The binder covers an exposed β-strand and its neighboring loops on a tRNA-specific adenosine deaminase from Alphaproteobacteria. This surface offers backbone groups for strand pairing, with hydrophobic side chains set among charged ones.

Target sequence: MTIALNLAQIAAESGEVPVGAVIINKSGQLIARAHNQVESPPDPVGHAEILALRAAAKIIGSPRLMQCDLIVTLEPCAMCAQAIAHARIRRLIFGAYNQNNGGVEHGARIFNQLSCHHQPEVIGGVEETAASCLLKAFFITRRQNNN

Starting minibinder, 94 residues: QIQRQRNPNARIRLEIEVDERARQVIIRAYIRYRDGSEARLRITTPIQRIEEELRRRGEYYEIEFEHQGGREELELYPRDRRRLEFRARLRVHQ

Predicted complex (target, then binder):
Amino acid sequence: MTIALNLAQIAAESGEVPVGAVIINKSGQLIARAHNQVESPPDPVGHAEILALRAAAKIIGSPRLMQCDLIVTLEPCAMCAQAIAHARIRRLIFGAYNQNNGGVEHGARIFNQLSCHHQPEVIGGVEETAASCLLKAFFITRRQNNN
Amino acid sequence: QIQRQRNPNARIRLEIEVDERARQVIIRAYIRYRDGSEARLRITTPIQRIEEELRRRGEYYEIEFEHQGGREELELYPRDRRRLEFRARLRVHQ
Repeated sequence: MTIALNLAQIAAESGEVPVGAVIINKSGQLIARAHNQVESPPDPVGHAEILALRAAAKIIGSPRLMQCDLIVTLEPCAMCAQAIAHARIRRLIFGAYNQNNGGVEHGARIFNQLSCHHQPEVIGGVEETAASCLLKAFFITRRQNNN
Repeated sequence: QIQRQRNPNARIRLEIEVDERARQVIIRAYIRYRDGSEARLRITTPIQRIEEELRRRGEYYEIEFEHQGGREELELYPRDRRRLEFRARLRVHQ
């Protein structure tokens, strides 16, 4: 989680929503890391989770990441939750809950849908306070700048 | 079910729910540390995974997580496997 939080801070400094993600293998080795990149360059699906999954798949040489954990600072949205299932991720670990736009424990609850045929183990609330504070700080600052 | 546990490093409260249709266990762990900090974990895992881990580890299911940058383990020891009742222990790493 510490690396993912640092990546989220990097996204915030670039004007992106501060979401960071890492993928580790079963041995705990870092395979891939990413942060949110939606605004620059413009990419409507440039979420930290998507970028991390793509990078890990390339490094491992497989679209199936069954021995990997994904660690992300914010509860994945519905798009990213389904992508995590497609990648056959073993374990999803997330920090802050996303009541409005989340797709794992809120909203569509993708892993519980009949159309989703892979369910990772899910651990939510890891470093919740640190992850939430980073998001709150970003939106306060962005509101002041866009006024 | 609400299961409350005492631990020398923290106070632990477990809420355990079984989703029989999805064949999953939902574990909510509320941990209050001696320094006043808290952790609220929600773990969703297949029943089969718990059973496999109990066989492999020889009596407990382990959840690794981070708190204030430190690595910690929540260990769940079965009291009654039929009811998925557990005693909790917290291990803190540096």

Initially, binder strand 4 pairs with target Val122 and Gly124, while strand 5 lies against target Ile123 and Val126. All structures and effects here come from computational prediction, with nothing measured experimentally. Each variant mutates the template, meaning the best binder so far.

## Variant 1: position 42

The mutation p.Arg42Tyr, in strand 4, is predicted to strengthen binding. Arginine forms a salt bridge with target Glu105 but sits near the like-charged target Arg109. Tyrosine keeps the backbone pairing and Glu105 packing, adds packing against target Phe94, Tyr97 and Val122, and gains a backbone hydrogen bond to Tyr97. Binder Arg28 takes over the salt bridge, itself close to Arg109. Broader aromatic packing probably explains the gain, and this becomes the template.

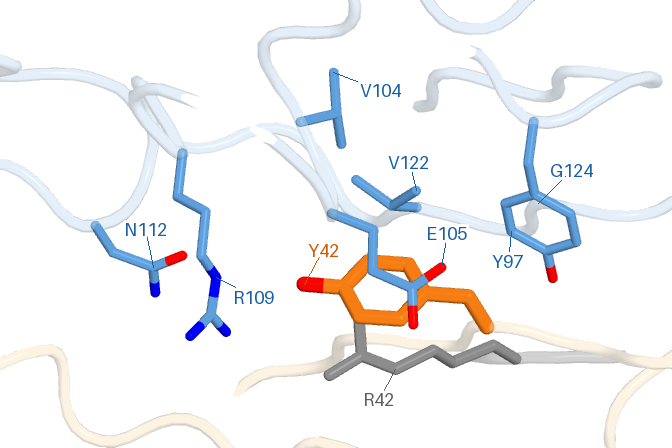
Mutation p.Arg42Tyr, with the old side chain gray, the new one orange, and target residues including Tyr97, Glu105 and Val122 blue. Dashes in these pictures mark polar contacts in a single prediction; the text goes by what most predictions agree on, which may be fewer bonds.

## Variant 2: positions 45 and 46

Together, p.Thr45His and p.Pro46Arg in strand 4 give a poorer predicted binder. Position 45 only grazes target Glu121 either way, but proline's packing on Glu121 gives way to a marginal arginine contact with target Gln119. Binder Tyr42 also loses target Phe94, suggesting that the strand sits less snugly.

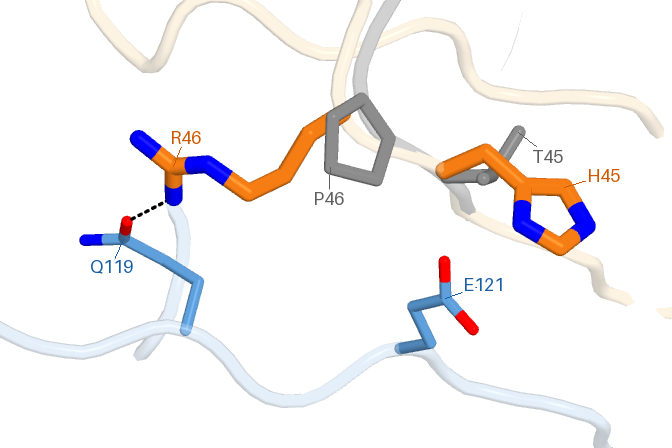
Mutations p.Thr45His and p.Pro46Arg beside target Gln119 and Glu121.

## Variant 3: positions 59 and 67

Combining p.Glu59Arg with p.His67Asp is expected to hurt. Loop position 59 has no stable target contact before or after. In strand 5, aspartate loses histidine's light touch on target Glu127, and binder Gln68 and Gly69 lose their backbone hydrogen bonds to that residue. Repulsion between the carboxylates is plausible, though neither mutation is tested alone.

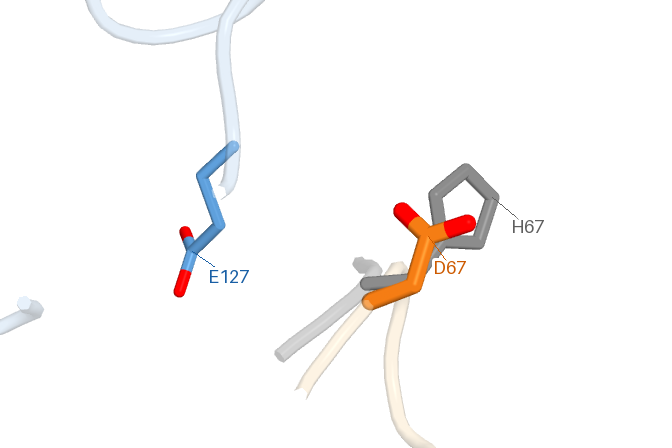
Mutation p.His67Asp near target Glu127.

## Variant 4: positions 24 and 43

With p.Gln24Phe and p.Ile43Phe, predicted binding is essentially unchanged. The rings turn glancing contacts into packing, Phe24 in strand 3 on target Gln119 and Phe43 in strand 4 on target Glu121 and Ile123. However, binder Thr44 loses contacts with target Val122, and binder Pro46 leaves Glu121, so gains and losses may cancel. The template stays.

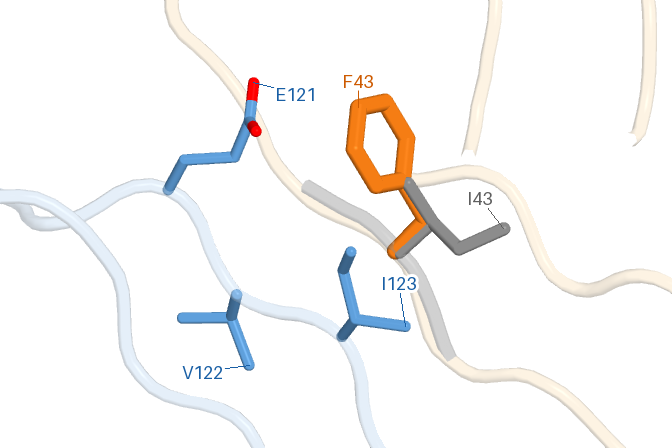
Mutation p.Ile43Phe alongside target Glu121, Val122 and Ile123.

## Variant 5: position 24

On its own, p.Gln24Thr is expected neither to help nor to hurt. Glutamine only brushes target Asn112, Gln119 and Pro120, and threonine brushes just Gln119, so little seems to be at stake. The mutation is not kept here.

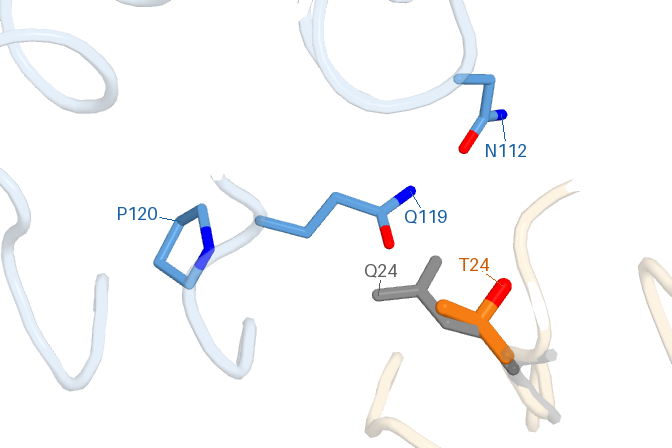
Mutation p.Gln24Thr near target Asn112, Gln119 and Pro120.

## Variant 6: positions 19 and 24

The pair p.Asp19Ser and p.Gln24Asn is predicted to diminish binding. Binder Asp19, in strand 2, hydrogen-bonds to target Asn112, which the shorter serine hardly reaches. Position 24 remains peripheral, making the lost bond the likelier cause.

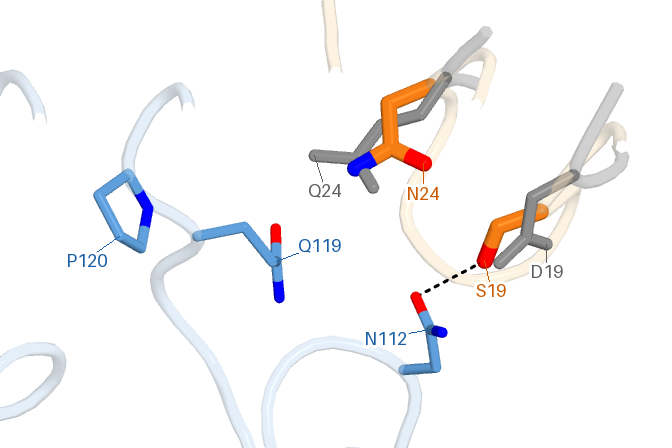
Mutations p.Asp19Ser and p.Gln24Asn with target Asn112, Gln119 and Pro120.

## Variant 7: positions 24 and 40

Pairing p.Gln24Thr with p.Arg40Pro is predicted to boost binding. In the loop before strand 4, proline gives up arginine's salt bridge to target Glu128 but keeps the backbone hydrogen bond to target Tyr97. Binder Ala22 gains contacts with target Asn112 and Gln119, and binder Leu41 with target Gly125, although binder Thr44 and Pro46 lose some. Since Thr24 alone is neutral, proline probably drives the gain, perhaps by stiffening the entry to the strand. Both mutations join the template.

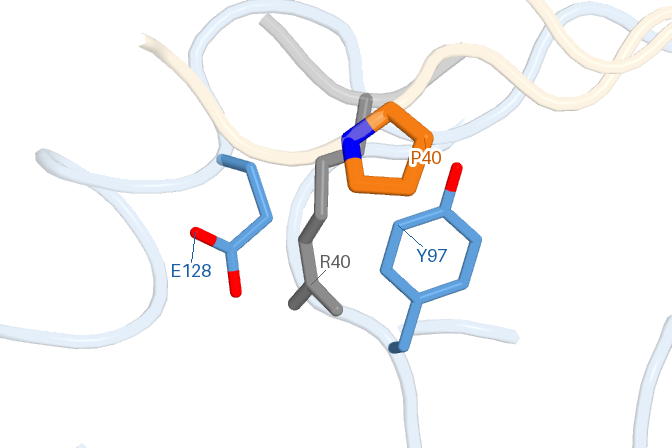
Mutation p.Arg40Pro near target Tyr97 and Glu128.

## Variant 8: positions 22 and 28

The variant carrying p.Ala22Ser and p.Arg28Asn is a much poorer predicted binder. In the loop, serine loses alanine's packing on target Asn112 and its backbone hydrogen bond to target Gln119. In strand 3, the short, neutral asparagine cannot replace arginine's salt bridge to target Glu105. Either loss could be responsible.

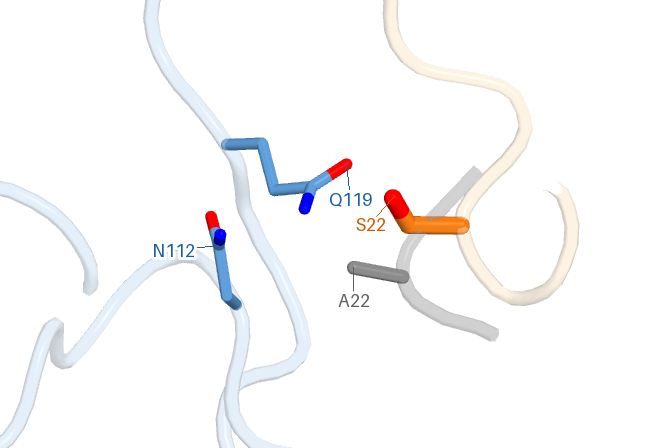
Mutation p.Ala22Ser beside target Asn112 and Gln119.

## Variant 9: positions 67 and 72

Introducing p.His67Asn and p.Glu72Tyr is expected to help. Like histidine, asparagine rests on target Val126 and hydrogen-bonds to the backbone of target Glu127. Position 72, in strand 6, makes no lasting target contact with either side chain. The contacts do not explain the gain, but both mutations are carried forward.

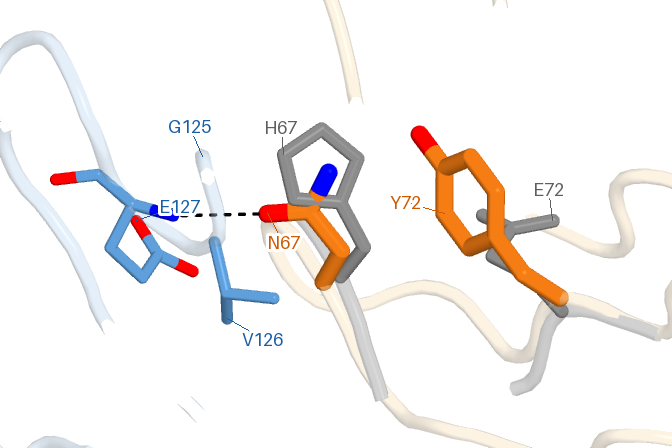
Mutations p.His67Asn and p.Glu72Tyr with target Gly125, Val126 and Glu127.

## Variant 10: position 65

The single mutation p.Phe65Leu is predicted to weaken binding sharply. Phenylalanine in strand 5 packs against target Ile123, which leucine only skims. Farther away, binder Arg21 loses target Leu114 and binder Tyr42 loses target Phe94. The ring may therefore help seat the whole interface in a way that a smaller hydrophobic residue does not.

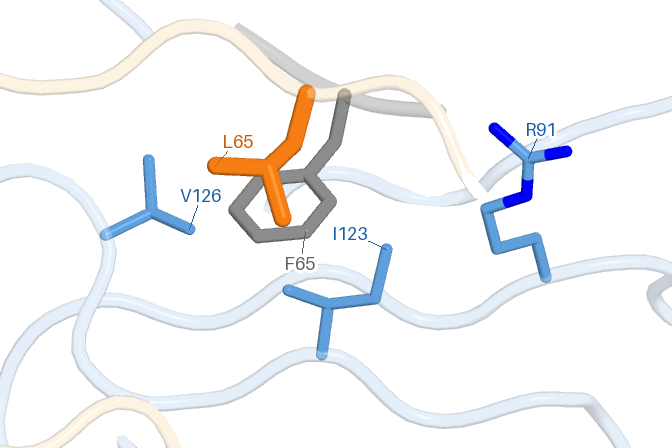
Mutation p.Phe65Leu among target Arg91, Ile123 and Val126.

## Variant 11: positions 40 and 42

Restoring the original arginines with p.Pro40Arg and p.Tyr42Arg is expected to hurt greatly. The binder can no longer be placed reliably, so its new contacts are unknown. Presumably it misses the tyrosine's packing, the proline's rigidity, or both.

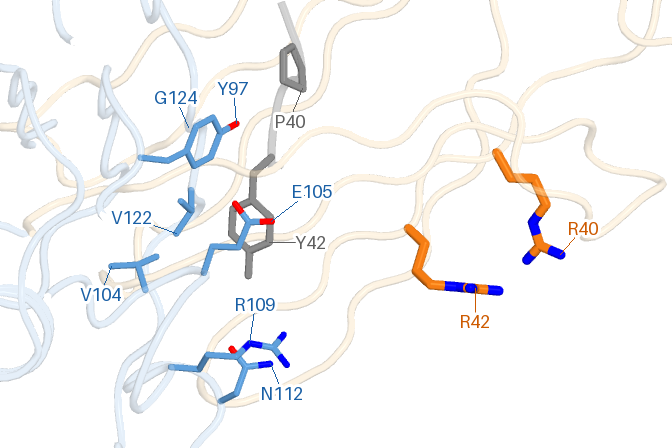
Mutations p.Pro40Arg and p.Tyr42Arg overlaid on the template's pose, near target Tyr97, Glu105 and Arg109.

## Variant 12: positions 42 and 65

With p.Tyr42Arg and p.Phe65Val, the design is a far poorer predicted binder. Arg42 recovers its salt bridge to target Glu105, again near target Arg109, while binder Arg28 loses its own. Tyrosine's packing on target Phe94, Tyr97 and Val122 disappears. Valine still lies against target Ile123, but either ring's removal could contribute.

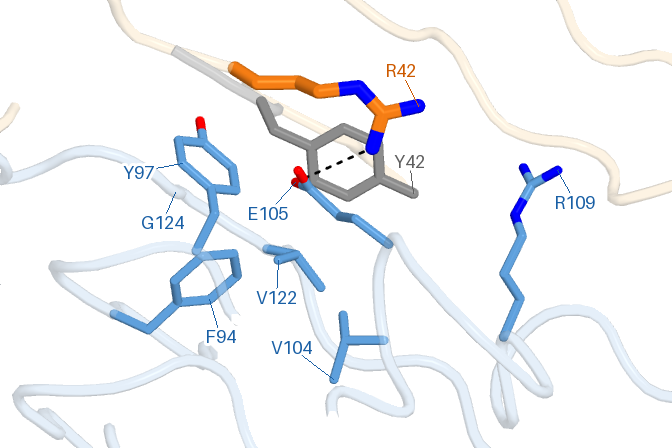
Mutation p.Tyr42Arg amid target Phe94, Tyr97, Glu105, Arg109 and Val122.

## Variant 13: positions 41 and 42

The adjacent mutations p.Leu41Tyr and p.Tyr42His are predicted to diminish binding substantially. Tyr41 keeps leucine's contact with target Gly125 and adds target Val126. His42 retains target Tyr97 and Glu105 but misses Phe94 and Val122, and binder Arg28 loses its salt bridge. The smaller, more polar ring may fill this patch less well, although its effect is not isolated.

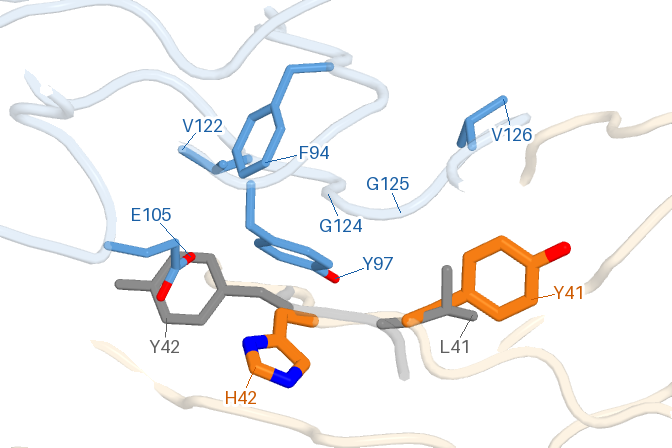
Mutations p.Leu41Tyr and p.Tyr42His with target Phe94, Tyr97, Val122 and Val126.

## Variant 14: positions 61 and 65

In strand 5, p.Tyr61Ala and p.Phe65Asp are predicted to weaken binding severely. They remove the hydroxyl that bonds to target Glu121 and the ring that covers target Ile123. No trustworthy pose emerges, but a carboxylate would probably be a poor partner for that isoleucine.

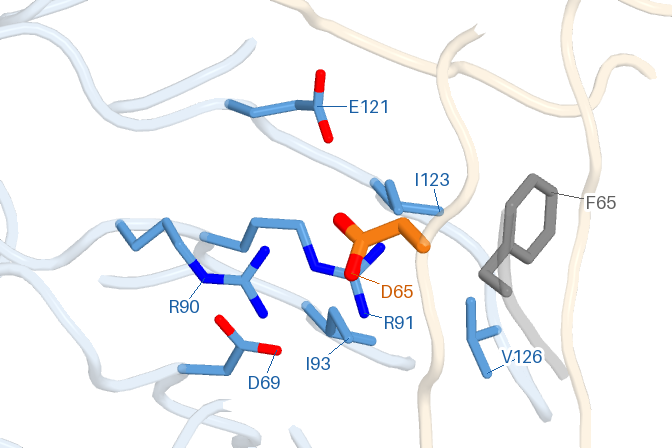
Mutation p.Phe65Asp superimposed on the template's pose, near target Arg91, Glu121 and Ile123.

## Variant 15: positions 19 and 61

Making p.Asp19Glu and p.Tyr61Arg yields a much poorer predicted binder. Despite keeping the charge, Glu19 loses the hydrogen bond to target Asn112. Arg61 replaces tyrosine's hydrogen bond to target Glu121 with a salt bridge, and binder Arg49 adds another, but binder Phe65 comes off target Ile123. Charge pairing apparently cannot make up for the disturbed fit.

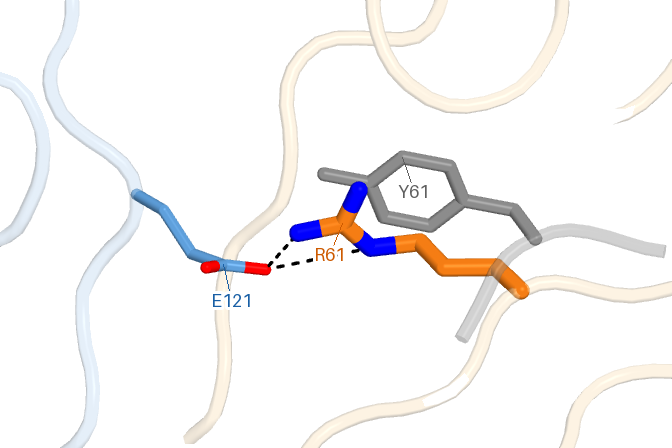
Mutation p.Tyr61Arg beside target Glu121.

## Variant 16: positions 42 and 68

The combination of p.Tyr42Phe and p.Gln68His is expected to hurt badly. In the template, Tyr42 packs broadly and loop residue Gln68 bonds through its backbone to target Glu127, but the variant's placement is too uncertain for comparison. The tyrosine hydroxyl may matter, though the histidine could also be responsible.

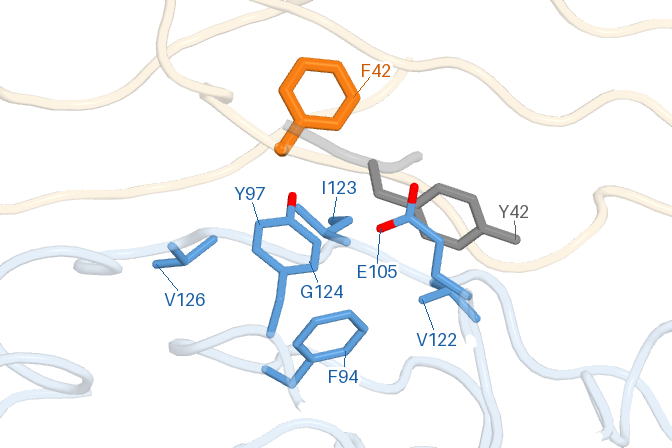
Mutation p.Tyr42Phe laid onto the template's pose, among target Phe94, Tyr97, Glu105 and Val122.

## Variant 17: position 22

By itself, p.Ala22Leu is predicted to diminish binding greatly. Alanine sits against target Asn112 while its backbone bonds to target Gln119. Leucine may be too bulky for that close approach, but there is no dependable pose to confirm it.

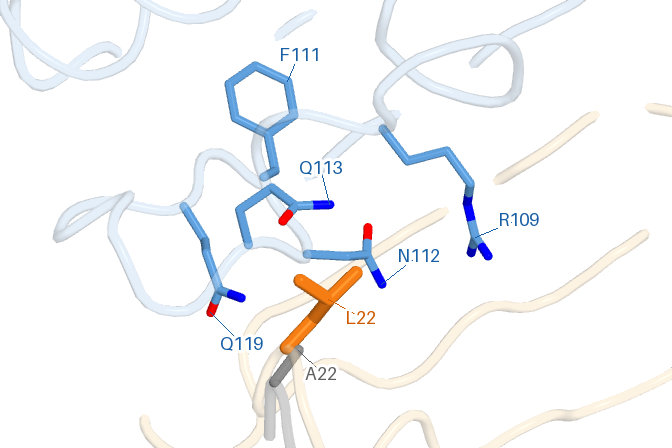
Mutation p.Ala22Leu overlaid on the template's pose, near target Phe111, Asn112 and Gln119.

## The final design and what the target favors

The best design is variant 9, a far better predicted binder than the start, with a confidently modelled interface. It carries p.Gln24Thr, p.Arg40Pro, p.Arg42Tyr, p.His67Asn and p.Glu72Tyr.

Final sequence: QIQRQRNPNARIRLEIEVDERARTVIIRAYIRYRDGSEAPLYITTPIQRIEEELRRRGEYYEIEFENQGGRYELELYPRDRRRLEFRARLRVHQ

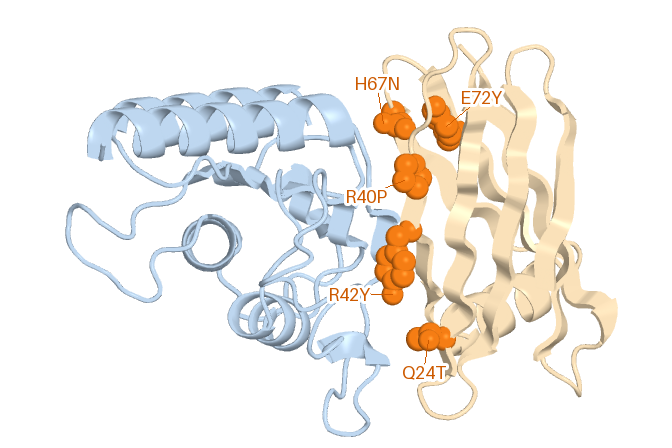
The final complex, with the target pale blue, the binder pale orange and side chains that differ from the start as orange spheres.

The predictions favor a binder strand that pairs, through positions 42 and 44, with target Gly124 and Val122, supported by two aromatic residues. Binder Tyr42 spans target Phe94, Tyr97, Glu105 and Val122, while binder Phe65 covers target Ile123. Single mutations support both choices, as they do a small alanine at binder position 22 against target Asn112.

With less certainty, because the evidence comes from paired mutations, the predictions favor proline at binder positions 40 and 46 and well-placed polar partners: Asp19 for target Asn112, Arg28 for target Glu105, Tyr61 for target Glu121, and a neutral hydrogen-bonding residue at 67 for the target Glu127 backbone. They argue against replacing either aromatic anchor, adding bulk at 22, putting an acid at 65 or 67, or trading packing for extra salt bridges.